The target is a Rieske domain-containing protein from Tepidibacillus.

Target sequence: MNRAEFLSQMKKSLLEAAKEFVSPLIEEDVEKIDQLFDEMTGVKRHTLGHLHPKAFIGVKDLFLENRSISLYSNGEEMKALDKTCPICHTFIQWIPFEKKLICLACNKQYFIEKNEGQFVPKFYPLKEKDGKWFVLIEKM

Starting antibody Fv, with VH and VL each numbered sequentially: VH: EVHLVESGGALVKPGGSLKLSCAASGFTVSEYSMSWVRQTPDKRLEWVATILPSGSITYYPDSVKGQFTISRDNAKNTLYLQMSSLKSEDTAMYYCSIIKNYALQYWGQGTSVTVSS VL: DVLMTQTPLSLPVSLGDQASISCKSSQSLDYGGGFSALEWYLQKPGQSPKLLVYKGSDRGSGVPDRFSGSGSGTDFTLKISRVEAEDLGTYYCFQLIPLSSAFGGGTKLEIK

Structure prediction before any mutation:
């Protein structure tokens, strides 16, 4: 489910009376609402440049907003997560062959494709616009 | 520690005006949206206004649009709510809150407004 | 404009029970990236509300893991796996939306 579907549902009842307008106006309103939502909620949008779900399979590490972040892609979906254990706050390690993360300090694991494990990493929302991808990171 | 302290609540007659203040300490509000939320005597919570960080963008529900004005003074780390043409249904505890990380993260203890003849 | 319907209005439980509270929106609250613009708050007697859950399912800072939020679209649930005495109070769902934010009507959790 993407945010365009959320905003589209909000707009449906408003657009019943304005069905005559063209698609560019609808897209502009959706983008304005999306920007206002990000601004209102206190998050910063960071470009991922050329990285997108089909650009790679595996893990790419980033350092953004003074945080260590991993991008994971299976070639179809991409996820962004904090590389710290939510329980003990030490760095978690990838075991790429098993598609899992492990916290050596807690001796616990998480399987990213199943979204199952003994902990759940902190995920960061991703947005896509016109083929460009962004990660949303809350202000400190 | 983050503290939000609301003030300015009073007993007022219908048709009157009142200005509420919310002073923040332990937290710099300038980069965050802030809201007023009221709790009526029946314990229902009602969102009544939001203001974005710059102070130039504000939102209100239809029930108070044109009656309430939210504003902020970032240099004073303070939020305001100007209320006019007050009615009995505006009787409530008024809370201020800071929006951070997708939620109303910090709340004050509230200031009481009673509109009665 | 957007209605938030919260049930039940009152929920009597015994200590140690599981509790479940429902919140329904008149329109989808799904936001891109796999989360919802839906929050849960607890107001204990004599206190201001405090955040429990945001983004539909993320627990707030310091919130015990016995609290869990779930749901998507228009239907959301807050569960308490084992009710403790400190959980007494009124629970509210809330949608944080730039053009119209709204609270649910509240659910009073009463420990019998």
């Amino acid at each position: 489910m993407n945010r365009a579907e959320f905003l589209s549902q909000m707009k449906k009842s408003l657009l019943e009376a304005a069905k005559e307008f063209v698609s560019p106006l609808i897209e502009e309103d959706v983008e304005k609402i999306d920007q206002l939502f990000d601004e209102m909620t206190g998050v910063k949008r960071h470009t991922l440049g050329h990285l997108h779900p089909k650009a790679f399979i595996g893990v790419k590490d980033l350092f953004l907003e003074n945080r260590s972040i991993s991008l994971y892609s299976n070639g179809e979906e991409m996820k962004a997560l904090d590389k710290t254990c939510p329980i003990c706050h030490t760095f978690i390690q990838w075991i790429p062959f098993e598609k899992k993360l492990i916290c050596l300090a807690c001796n616990k694991q998480y399987f990213i494709e199943k979204n199952e494990g003994q902990f759940v990493p902190k995920f960061y929302p991703l947005k896509e616009k016109d083929g460009k991808w962004f990660v949303l990171i809350e202000k400190m | 520690e983050v503290h939000l302290v609301e003030s300015g609540g009073a007993l007022v007659k219908p048709g009157g005006s009142l200005k509420l203040s919310c002073a923040a300490s332990g937290f710099t509000v300038s980069e965050y949206s802030m809201s007023w939320v009221r709790q009526t005597p029946d314990k229902r919570l009602e969102w009544v206004a939001t203001i974005l960080p710059s102070g130039s963008i504000t939102y209100y529900p239809d029930s108070v649009k044109g009656q309430f004005t939210i504003s902020r003074d970032n240099a004073k780390n303070t939020l305001y709510l100007q209320m006019s043409s007050l009615k009995s249904e505006d009787t409530a505890m008024y809370y201020c809150s800071i929006i951070k990380n997708y939620a109303l993260q910090y709340w004050g203890q509230g200031t009481s407004v009673t509109v009665s003849s | 404009d957007v209605l938030m319907t919260q049930t039940p209005l009152s929920l009597p439980v015994s200590l140690g029970d599981q509790a479940s509270i429902s919140c329904k929106s008149s329109q989808s609250l799904d936001y891109g990236g796999g989360f919802s613009a839906l929050e849960w708050y607890l107001q204990k007697p004599g206190q201001s509300p405090k955040l429990l859950v945001y983004k539909g399912s993320d627990r707030g800072s310091g919130v015990p893991d016995r609290f869990s939020g779930s749901g998507s679209g228009t239907d959301f649930t807050l569960k308490i796996s084992r009710v403790e005495a400190e959980d007494l109070g009124t629970y509210y769902c809330f949608q944080l939306i730039p053009l119209s934010s709204a609270f649910g009507g509240g659910t009073k959790l009463e420990i019998k």

All structures and outcomes here come from a structure prediction model rather than experiment, and real binding may differ.

The first trial swaps VL I97G, and predicted affinity is higher. The starting antibody cannot be placed reliably on the target, whereas the variant settles with this CDR-L3 glycine just grazing target F37 and M40. Glycine offers little contact itself, so the benefit may come from removing bulk or freeing the loop. This variant becomes the parent sequence.

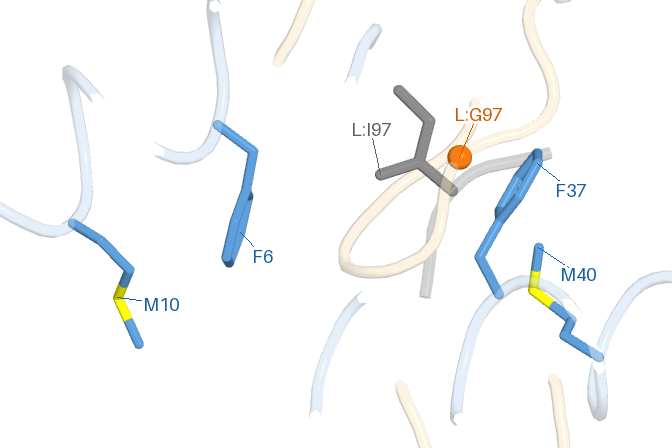
VL I97G, with the old side chain in gray, the new residue in orange and target F6, M10, F37 and M40 in blue. Dashes in these pictures mark polar contacts in a single prediction; the discussion ignores those that don't recur across predictions.

With VH Y32F+L52A, predicted affinity is much lower. In the parent sequence, VH Y32 hydrogen-bonds to the backbone of target M140, and VH L52 rests against target E39 and M40. Removing the hydroxyl and most of the leucine leaves no dependable binding geometry. Both swaps are dropped.

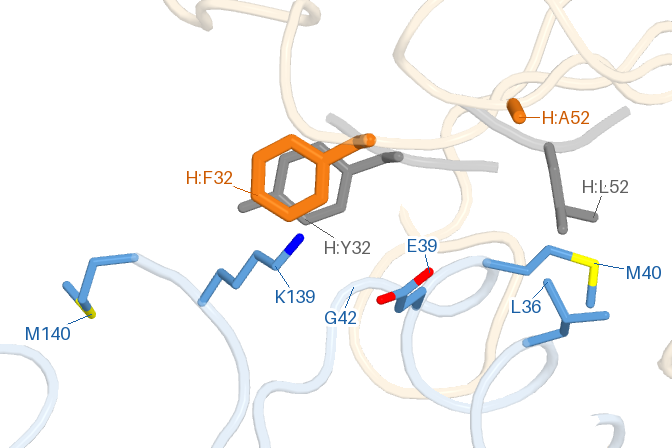
VH Y32F+L52A, shown with target E39, M40, K139 and M140.

VH Y32F alone gives higher predicted affinity and is kept. This CDR-H1 residue gives up its bond to target M140 and lies against target K139, while VL Y31 gains contact with target R3. The hydroxyl appears dispensable, which points to the loss of VH L52 as the problem in the preceding pair.

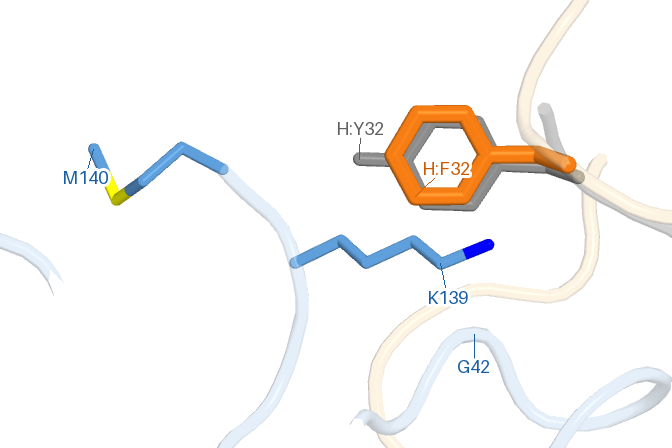
VH Y32F beside target G42, K139 and M140.

Swapping VH Y102T makes predicted affinity much lower. The CDR-H3 tyrosine spans target F37, T41 and V43. Threonine keeps only the contact and backbone hydrogen bond with T41, and the antibody shifts on the target. A short side chain probably cannot cover this largely nonpolar patch, and tyrosine stays.

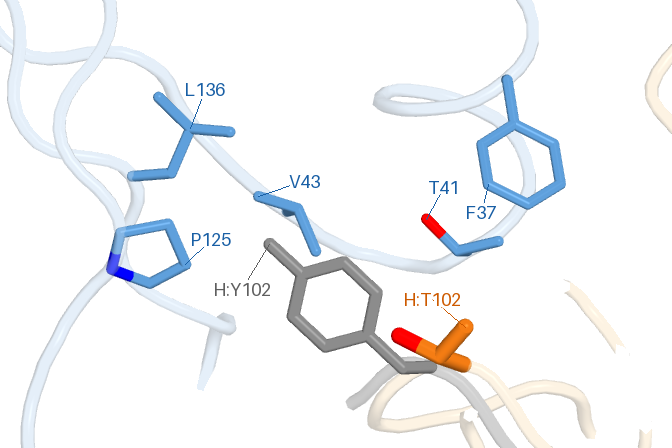
VH Y102T with target F37, T41, V43, P125 and L136.

After VH K100R, predicted affinity is essentially unchanged. Both positively charged side chains only skim target T41, K139 and M140 from CDR-H3. New contacts elsewhere, of VH Y102 with target P125 and VL L99 with target I33, bring no clear advantage, so the parent sequence stands.

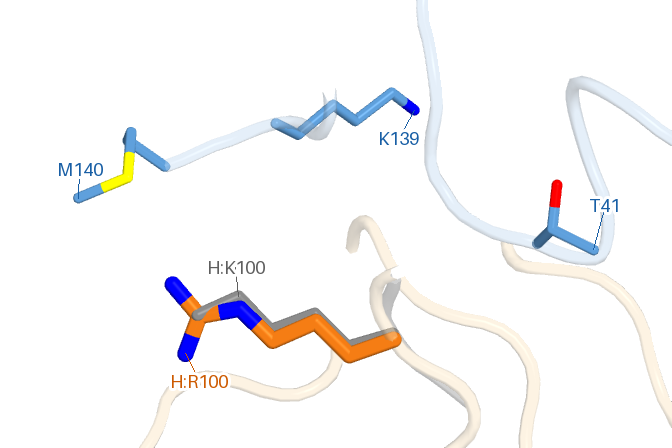
VH K100R near target T41, K139 and M140.

The next trial combines VH K100R+VL G32S, and predicted affinity is higher. The arginine remains peripheral, but the CDR-L1 serine hydrogen-bonds to target D34 and K127, where glycine made almost no contact. A hydroxyl can both donate and accept, which suits neighbors of opposite charge. Since the arginine alone made little difference, serine is the likely source of the gain. Both swaps are carried forward.

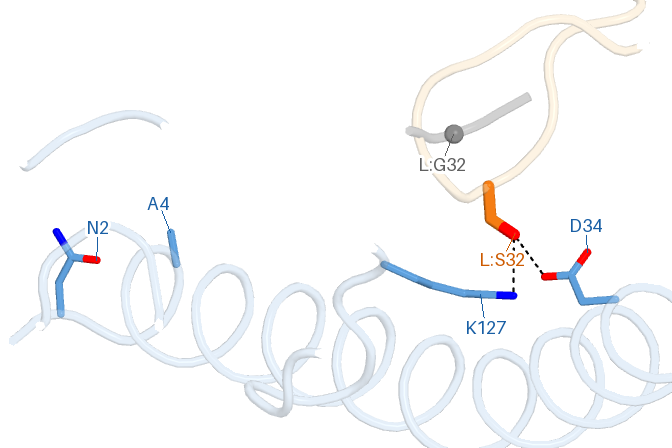
VL G32S with target N2, A4, D34 and K127.

For VH R100D+VL A37Q, predicted affinity is far lower. The aspartate meets target M140, and the glutamine touches target F37 as alanine did. However, VH E31 loses its salt bridge to target K139, and VH Y102 comes away from target F37 and P125. Charge reversal, crowding near F37 or both could be responsible, and neither swap is kept.

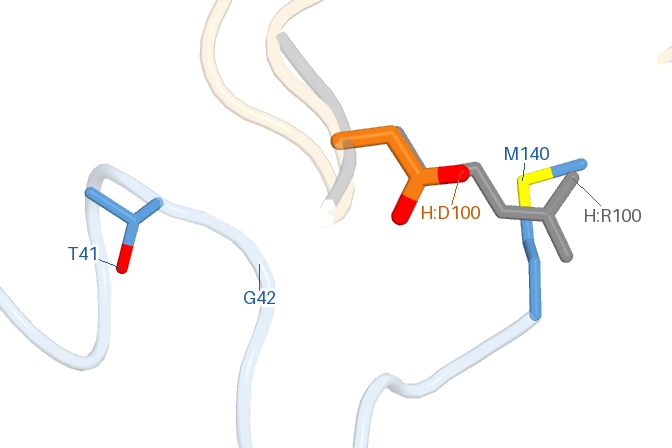
VH R100D near target T41, G42 and M140, with the previous binder overlaid on the new pose.

Predicted affinity is lower with VL F35L. The CDR-L1 phenylalanine touches both target F37, in a helix, and target P125, in a loop, while leucine reaches only P125. Hydrophobic character alone seems insufficient without the breadth of the ring, and the parent sequence retains phenylalanine.

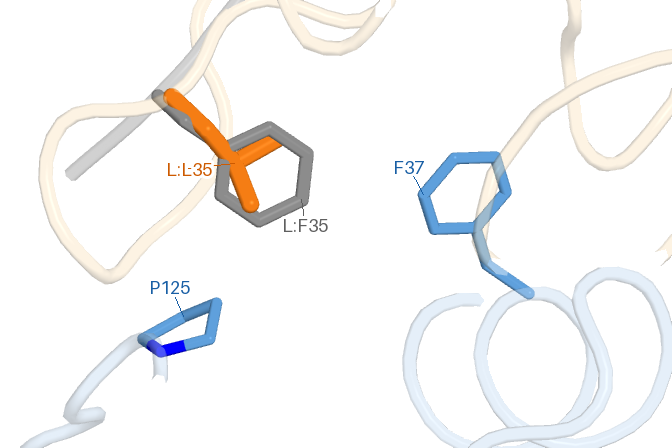
VL F35L alongside target F37 and P125.

VH Y102S leads to much lower predicted affinity and is discarded. Serine touches target T41 and bonds to it through the backbone, but abandons target F37, V43 and P125. Neighboring VH N101 also loses its backbone bond to T41. As with threonine, a small hydroxyl-bearing residue apparently cannot replace the aromatic surface.

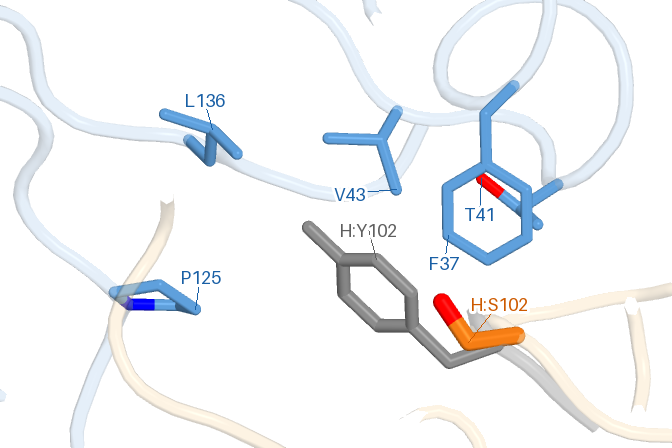
VH Y102S with target F37, T41, V43, P125 and L136.

The paired swaps VL G33N+G97R yield lower predicted affinity. Asparagine only brushes target L126, and arginine, like the glycine before it, hardly engages target F37 and M40. The contacts do not explain the decline or show which swap causes it. Both glycines remain in the parent sequence.

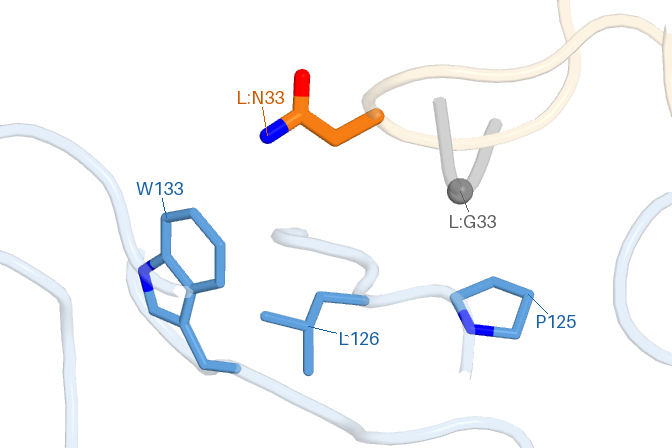
VL G33N near target P125, L126 and W133.

With VH S33G, predicted affinity is higher. Serine leans on target M40 and hydrogen-bonds to its backbone, whereas glycine makes a bond directly between the two backbones. Nearby, VH E31, F32 and Y59 gain packing against target K139, G42 and M40, respectively, although some contacts elsewhere lapse. Removing the side chain may let CDR-H1 sit more snugly at the end of the target helix. The swap is retained.

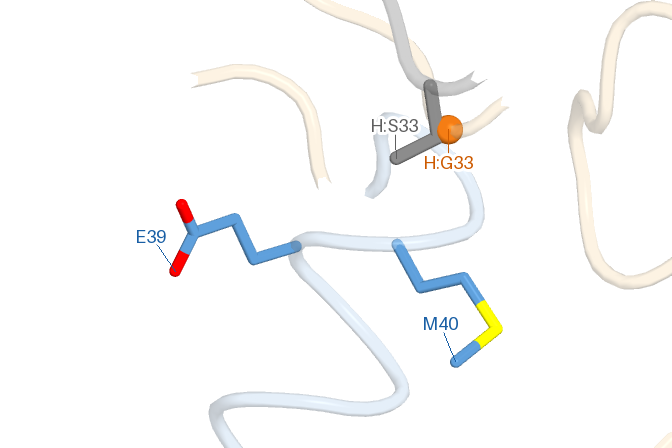
VH S33G beside target E39 and M40.

VL A37V leaves predicted affinity about the same. Valine touches target F37 just as alanine does and finds no new partner, while VH Y102 loses its packing against target D38. The extra bulk seems tolerated but unproductive, so alanine stays.

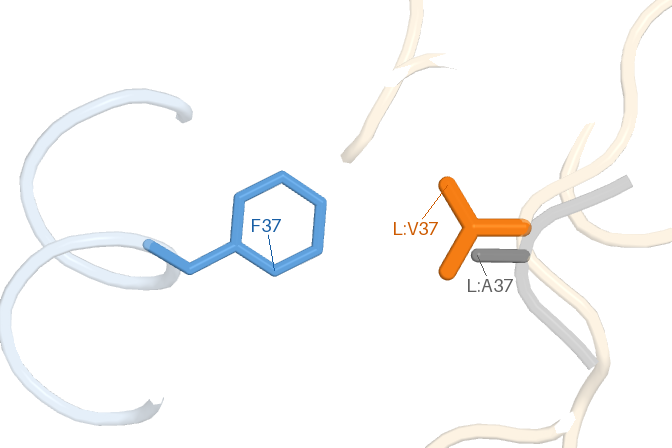
VL A37V next to target F37.

In the trial of VL G33Y, predicted affinity comes out higher. Where glycine scarcely reached the target, the CDR-L1 tyrosine lies against target D34, D38, K127 and L136 and hydrogen-bonds to D38 and R45. VH Y102 gives up target D38 and regains P125, and VL K55 bonds to the backbone of target F123. Tyrosine plausibly suits this site because its ring fills space while its hydroxyl satisfies charged groups. It joins the parent sequence.

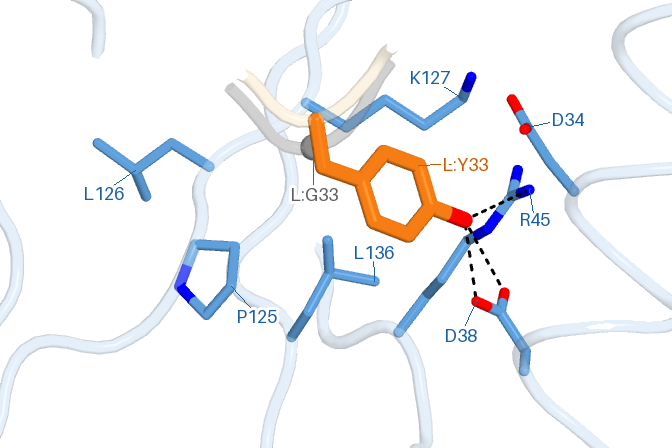
VL G33Y among target D34, D38, R45, K127 and L136.

Following VL Y33V, predicted affinity is lower. Valine contacts target P125, K127 and L136, but its side chain cannot hydrogen-bond to D38 or R45. VH Y102 returns to target D38, and the VL K55 bond disappears. The site seems to reward reach and a polar tip, so tyrosine is kept.

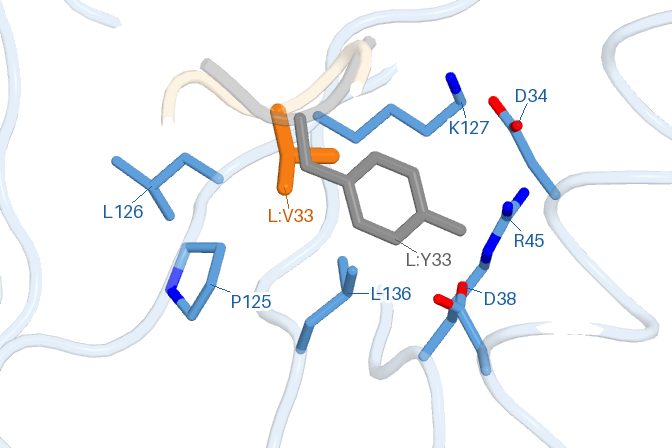
VL Y33V among target D38, R45, P125, K127 and L136.

The best design overall carries VH Y32F+S33G+K100R and VL G32S+G33Y+I97G. Its predicted affinity is far higher than that of the starting antibody, and its interface is modelled with confidence.

Final sequence: VH: EVHLVESGGALVKPGGSLKLSCAASGFTVSEFGMSWVRQTPDKRLEWVATILPSGSITYYPDSVKGQFTISRDNAKNTLYLQMSSLKSEDTAMYYCSIIRNYALQYWGQGTSVTVSS VL: DVLMTQTPLSLPVSLGDQASISCKSSQSLDYSYGFSALEWYLQKPGQSPKLLVYKGSDRGSGVPDRFSGSGSGTDFTLKISRVEAEDLGTYYCFQLGPLSSAFGGGTKLEIK

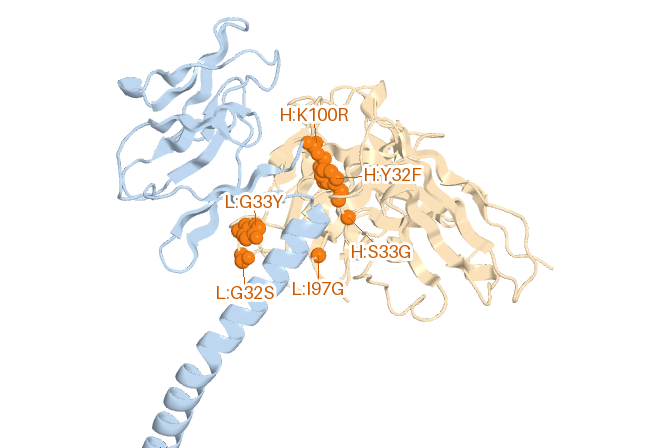
The final complex, with the target in pale blue, the binder in pale orange and side chains that differ from the start as orange spheres.

Against this target, the predictions favor nonpolar cover over the helical residues F37, M40 and T41, extending to V43 and P125. That calls for large aromatic side chains at VH 102 and VL 35, and probably a substantial hydrophobic one at VH 52 against target M40. The charged neighbors of this patch favor hydrogen-bonding partners: tyrosine at VL 33 for target D38 and R45, and probably serine at VL 32 for target D34. Target K139 is met by an acidic residue at VH 31 and phenylalanine at VH 32.

Glycine is preferred to the original side chains at VH 33 and VL 97, while lysine or arginine at VH 100 and alanine or valine at VL 37 serve about equally. The predictions argue most clearly against small polar residues at VH 102, and also against trading the rings at VL 33 and VL 35 for smaller aliphatic groups. VH R100D+VL A37Q and VL G33N+G97R are disfavored as pairs, with the role of each individual swap unresolved.